The target was the dephospho-CoA kinase/protein folding accessory domain-containing protein from Gammaproteobacteria.

Target sequence: MKKVIRRKNPWVKGKPAQIHIEIVPHNPNWLIQFNEQKSLIQNALSDIALSIEHIGSTAVAGLAAKPIIDIDLIIENPKDESSYIPQLEALGYELIIREPSWYQHRMLKLSNPMVNLHVFGKKLSRTLAPPIIQAMVNNTS

Starting minibinder: REPSAAEYIELLREAEREGYDPDVTRPIFYFAFRALKRPSFSLEEKEELLRVLKAYEGEFPFFIQ

Backbone model:
Amino acid sequence: MKKVIRRKNPWVKGKPAQIHIEIVPHNPNWLIQFNEQKSLIQNALSDIALSIEHIGSTAVAGLAAKPIIDIDLIIENPKDESSYIPQLEALGYELIIREPSWYQHRMLKLSNPMVNLHVFGKKLSRTLAPPIIQAMVNNTS
Amino acid sequence: REPSAAEYIELLREAEREGYDPDVTRPIFYFAFRALKRPSFSLEEKEELLRVLKAYEGEFPFFIQ
């Protein structure tokens, strides 16, 4: 009989209460806020930060969105939390999500401005998306 | 080639309908979320893709909240 392996709880501090955040018209200040956070993160992590990218709906000019800035941070070794978590905490970020089985994903949250900072290992950029997604597109189209 | 907005939407709907393993659905969701920036998508297509992505926000931690 095969054992069912349950997925580990990803919430570091328990699942947060759901809060409704209103969608608002695109705000050009979101890019400015991203660039400010990028500079702070780059300075705090130095060579550890391999890539810092503005993603998601606030990265799209003209797109109404929740005012939450989504950032991808790629580092060499997300398992080595002492190498980056304290530095991000010093900037005000709080570790909320740990999902080692998904490209060593961590997510940290900043409250003002509202930021979701996604941390991934280097493999995310090289192994993922086009072959498996392309195969699924070919089957479903 | 890169999936169109409509193809991402269909992949997301199929993943929900078929109950795909999270190890399959997370890449679909993540790359669709990153694709919102593509200049080749019209604003209307980006709005529809975002609406579909929001239907899954409770299934995946903090991708669009």

All structures and binding outcomes described here came from computational predictions of the complex, and none was measured.

Round 1 combined the binder edits K37→P and F63→L. K37, in helix 2, had formed a salt bridge with target E53, hydrogen-bonded to the H54 backbone and touched A59; F63, in the C-terminal tail, had no consistent partner. The predicted affinity roughly equalled that of the start, which remained the running best. P37 kept only the A59 contact and the new leucine grazed target D70 and H118. Either the lysine's polar contacts mattered little or the edits offset each other.

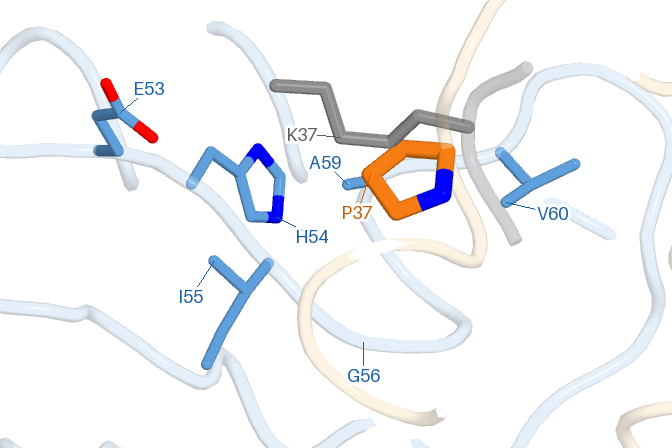
K37→P near target E53, H54 and A59, with the old side chain gray, the new one orange and target residues blue. Only one of the repeated predictions is pictured each time, with dashes for its possible hydrogen bonds; the text goes by what most predictions agree on, which may be fewer bonds.

Round 2 made F33→L in helix 2, where the ring had rested against target I55, G56 and D70. This binder was expected to bind less avidly than the running best and was dropped. L33 reached only G56, and binder R34 lost target I55, suggesting that leucine was too small to cover this surface.

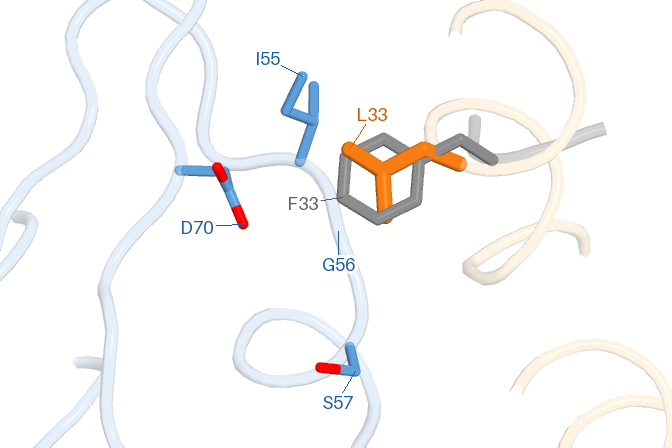
F33→L beside target I55, G56 and D70.

Round 3 paired R26→M with K37→Y in helix 2. R26 had formed a salt bridge with target E99 and touched W102, close to the like-charged R7, while K37 had engaged target E53, H54 and A59. The prediction flagged a possible large affinity loss, and the pair was discarded. The binder could not be placed reliably. Removing both salt bridges may have contributed, but the edits were not separated.

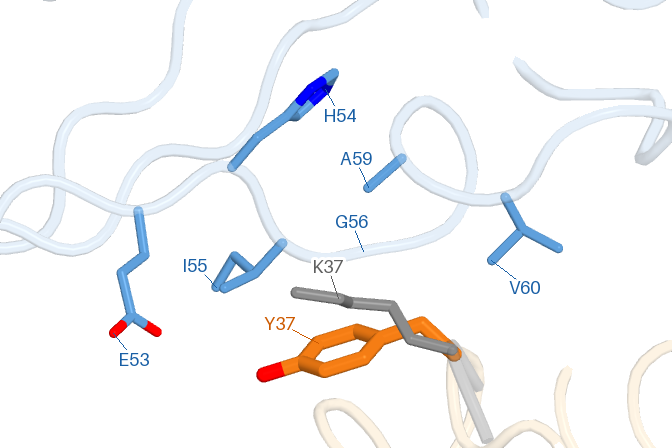
K37→Y near target E53, H54 and A59.

Round 4 combined F33→L with the tail edit F62→Y. F33 had covered target I55, G56 and D70, and F62 had touched target N116. The computed affinity trailed that of the running best, so neither edit was kept. The binder shifted, with Y62 against target W11 and I97 and L33 again confined to G56. The tyrosine apparently did not make up for the missing ring at position 33.

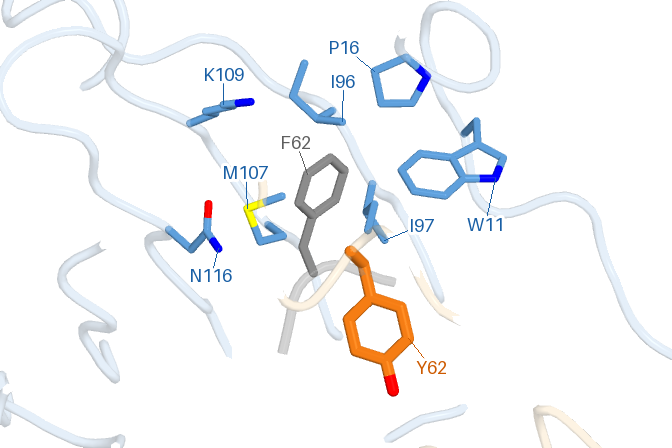
F62→Y among target W11, I97 and N116.

Round 5 introduced R34→M in helix 2 and L50→P in helix 3. R34 had formed salt bridges with target E53 and D72 and touched I55; L50 had lain against target S57 and L63. The variant was predicted to bind far less avidly than the running best and was rejected. No dependable binding mode emerged. Lost charge pairing and a helix-breaking proline were both plausible causes.

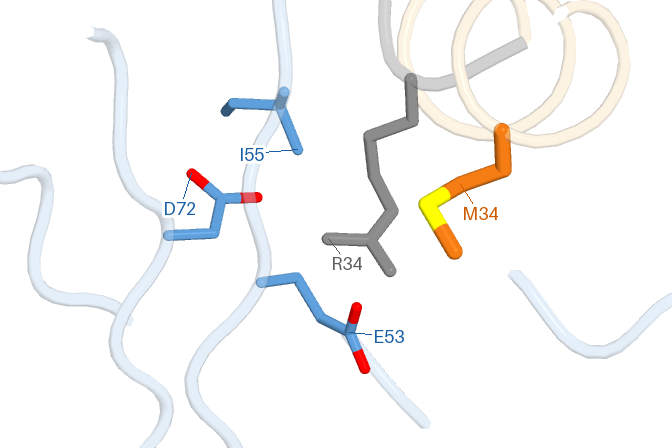
R34→M beside target E53, I55 and D72.

Round 6 made L50→H and Q65→E. L50 had contacted target S57 and L63, whereas the C-terminal Q65 had only brushed target Q18. Modelling flagged a possible affinity gain, and this design became the running best. H50 kept the leucine's partners and added target A65, while E65 formed a salt bridge with target K109 and a backbone hydrogen bond with K66. The new charge pair offered a likely explanation, although neither edit was tested alone.

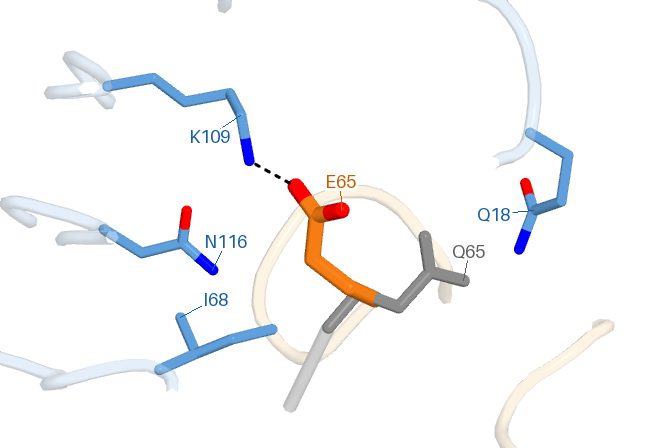
Q65→E near target Q18, I68, K109 and N116.

Round 7 changed the tail with F62→E and F63→L. In the running best, F62 had lain against target W11 and I97, and F63 against target W102 and H118. The predicted affinity exceeded that of the running best, and both edits were carried forward. E62 retained W11 and I97, so those contacts did not require a ring. Binder L63 kept W102 and made a backbone hydrogen bond with H118, perhaps because a smaller side chain let the tail settle closer.

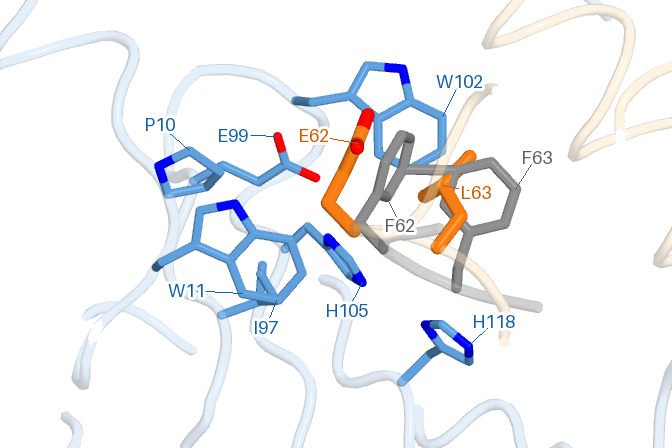
F62→E and F63→L among target W11, I97, W102 and H118.

Round 8 tested T25→R and H50→N. T25, in helix 2, had no lasting target contact, and H50 had touched target S57 and L63. The binder was expected to bind less avidly than the running best and was set aside. R25 found no partner, while N50 hydrogen-bonded to S57 and still touched target L63. These local contacts did not explain the decline.

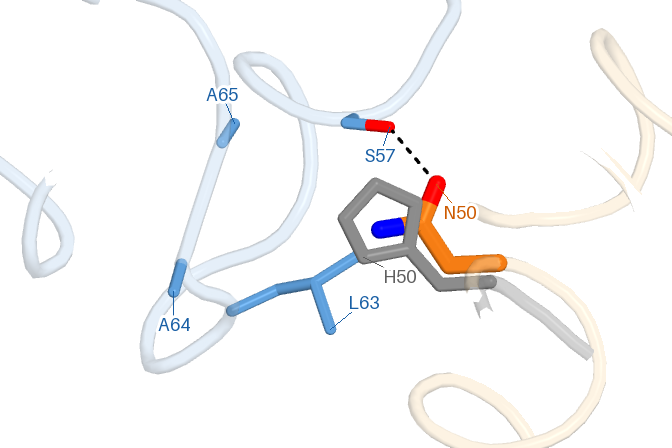
H50→N beside target S57, L63, A64 and A65.

Round 9 combined K46→H in helix 3 with I64→Q in the tail. K46 had rested on target V60, and I64 had grazed target D70 and N116. The calculation flagged a possible large loss of affinity, and the running best stood. The complex was too uncertain to reveal new contacts or implicate either edit.

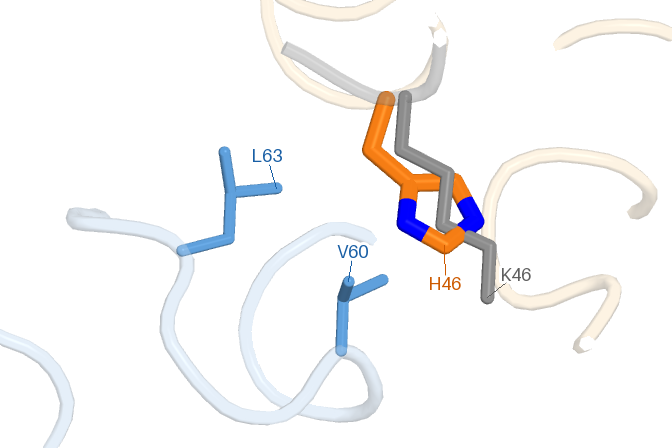
K46→H near target V60 and L63.

Round 10 made the single reversion L63→F, replacing the binder leucine that had touched target W102 and made a backbone hydrogen bond with H118. The modelled affinity fell far behind that of the running best, so leucine stayed. F63 touched both residues but lacked the hydrogen bond, and binder Y30 lost its contact with H118. The ring probably crowded this site. Leucine's advantage may have depended on context, since it had brought no net gain alongside K37→P in round 1.

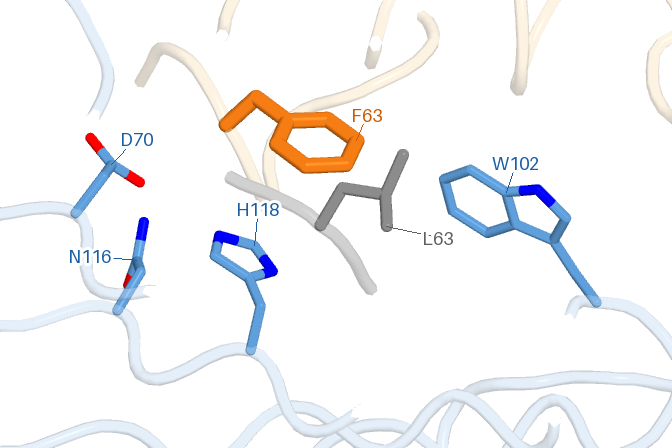
Binder L63→F near target W102 and H118, with the old binder laid onto the new pose.

Round 11 made Y20→W in the loop before helix 2, where tyrosine had only skimmed target I132. The prediction flagged a possible affinity gain, and the edit joined the running best. W20 lay against target M136, and binder F31 added target T127. The larger ring presumably reached this hydrophobic patch more effectively.

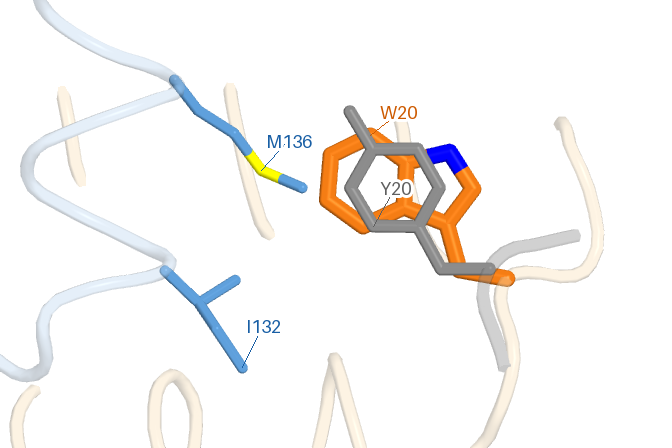
Y20→W beside target I132 and M136.

Round 12 paired Y30→W with F31→A in helix 2. Y30 had contacted target I55, W102, H118 and F120 and hydrogen-bonded to D72; F31 had covered target L124 and T127 through P130. The computed affinity about matched that of the running best, which was retained. W30 kept the packing without the hydrogen bond, and A31 touched only L128. Either those lost contacts were dispensable or the larger tryptophan compensated.

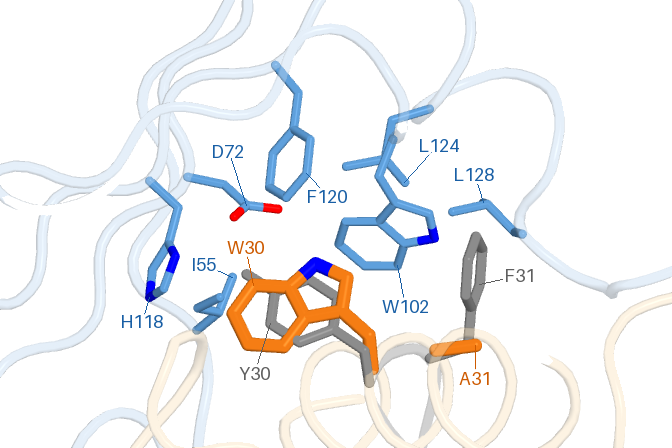
Y30→W and F31→A among target I55, D72, W102, H118, F120 and L128.

Round 13 introduced K46→D, reversing the charge of the helix 3 residue that had touched target V60. This binder was predicted to bind far less avidly than the running best and was dropped. D46 still met V60, but binder F33 lost its backbone hydrogen bond with target G56. A short acidic side chain may have suited the nonpolar valine poorly, or unsettled the helix.

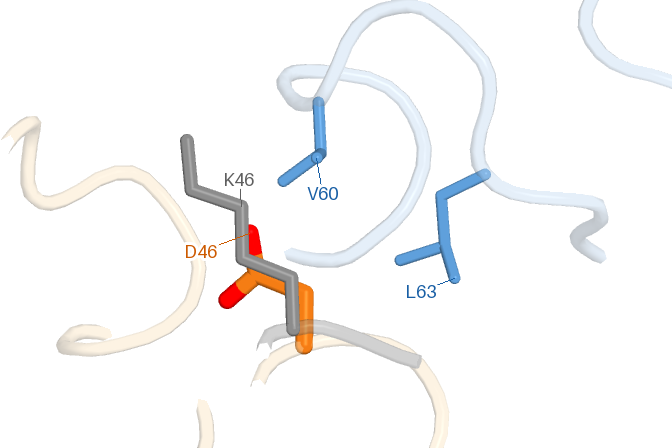
K46→D near target V60 and L63.

Round 14 made Y30→H, replacing the ring that had sat among target I55, W102, H118 and F120 and hydrogen-bonded to D72. Modelling flagged a possible large affinity loss, and tyrosine stayed. H30 preserved the hydrogen bond and the aromatic neighbours but lost I55. Together with the tryptophan in round 12, this suggested that ring size and hydrophobicity mattered more than bonding to D72.

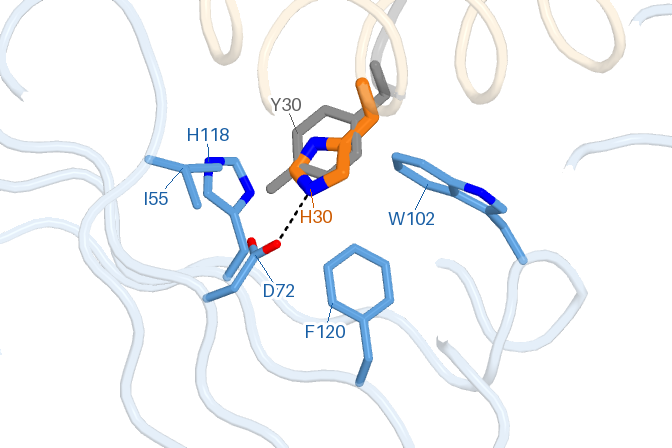
Y30→H among target I55, D72, W102, H118 and F120.

Round 15 combined L11→A in helix 1 with K54→Q in helix 3. L11 had contacted target I133 and M136, and K54 had touched target I23. The predicted affinity surpassed that of the running best, and both edits were kept. A11 retained only I133 and Q54 scarcely reached I23, but binder I28 gained target P130 and binder E57 hydrogen-bonded to target H20. Reduced bulk may have allowed a better fit elsewhere, though neither edit could be credited alone.

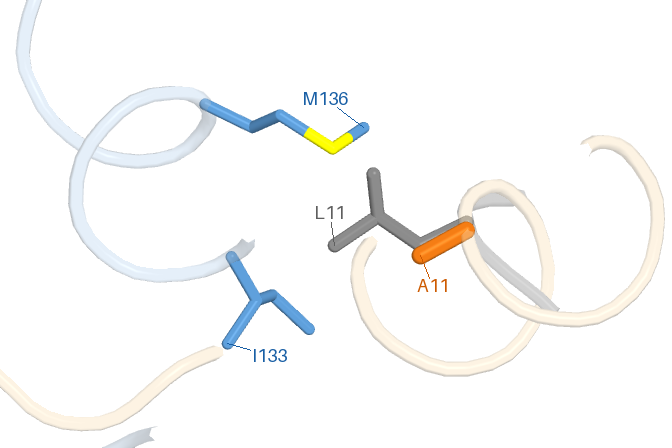
L11→A beside target I133 and M136.

Round 16 tested D21→N and L43→G. The loop residue D21 had no stable partner, and L43, in helix 3, had lightly touched target V60 and A61. The variant was expected to bind far less avidly than the running best and was rejected. Neither new residue engaged the target, while binder L36 traded target G56 for V60 and L63. Glycine may have loosened helix 3, although a structural role for D21 was also possible.

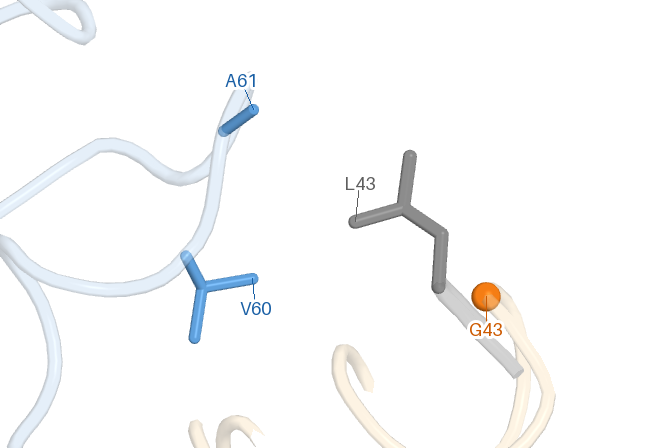
L43→G near target V60 and A61.

Round 17 made the reversions L63→F and E65→Q. Binder L63 had engaged target W102 and H118. E65 had touched target I21 and I68, hydrogen-bonded with K66 and N116, and paired with K109. The prediction flagged a possible affinity loss, and neither edit was kept. F63 touched target W102, H105 and H118 without the backbone hydrogen bond, and Q65 made only glancing contacts. The tail appeared less well anchored, but L63→F had been unfavourable alone, leaving the share of E65→Q uncertain.

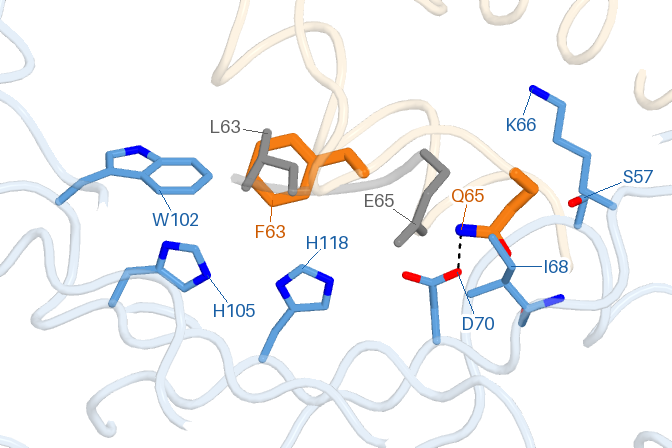
Binder E65→Q and L63→F near target K66, I68, W102 and H118, with the old binder laid onto the new pose.

Round 18 introduced E57→P and P61→E in the tail. E57 had hydrogen-bonded to target H20 and formed a salt bridge with K66; P61 had rested against target W11. The computed affinity trailed that of the running best, and the pair was discarded. P57 had no steady partner, and E61 exchanged W11 for a hydrogen bond to target Q18. That bond, and a new salt bridge from binder E65 to K66, apparently did not repay the losses.

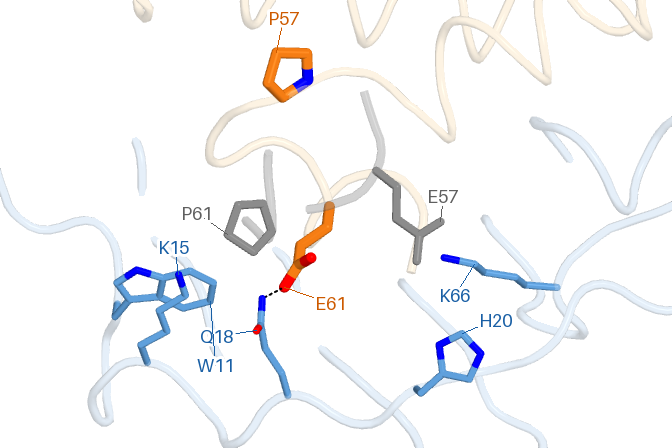
P61→E and E57→P near target W11, Q18, H20 and K66.

The best design overall came from round 15 and was predicted to bind far better than the start, with a confidently modelled interface. It carried L11→A, Y20→W, L50→H, K54→Q, F62→E, F63→L and Q65→E.

Final sequence: REPSAAEYIEALREAEREGWDPDVTRPIFYFAFRALKRPSFSLEEKEELHRVLQAYEGEFPELIE

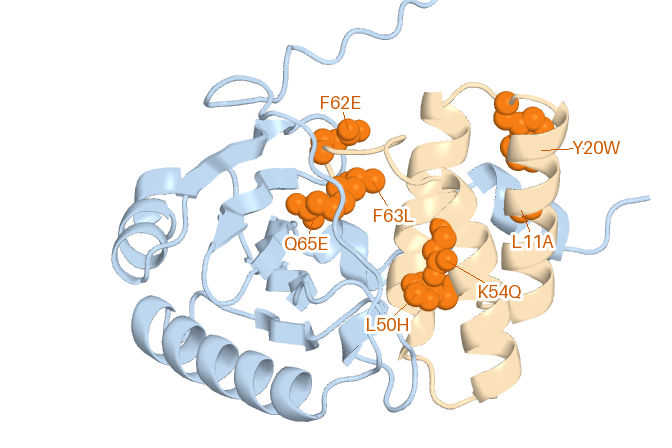
The whole final complex, with the target pale blue, the binder pale orange and side chains that differ from the start as orange spheres.

The predictions favoured a binder anchored by helix 2 and the C-terminal tail. In helix 2, they preferred a large aromatic residue at position 30, against target I55, W102, H118 and F120, and phenylalanine over leucine at position 33. Binder R26 and R34 complemented target E99 and D72, although neither was tested alone. In the tail, they favoured leucine at position 63, with its backbone hydrogen bond to target H118, amid acidic residues: binder E57, E62 and E65 paired with target K66, R7 and K109, respectively.

Near target I132 and I133, the predictions favoured tryptophan at binder position 20 and accommodated alanine at 11. Along helix 3, the preferred designs placed lysine at 46 against target V60 and histidine at 50 against target S57 and L63. The clearest substitutions to avoid were histidine at 30, leucine at 33, aspartate at 46 and phenylalanine at 63. Paired edits also argued, less directly, against proline or glycine in helix 3 and against giving up the tail contacts of E57 and P61.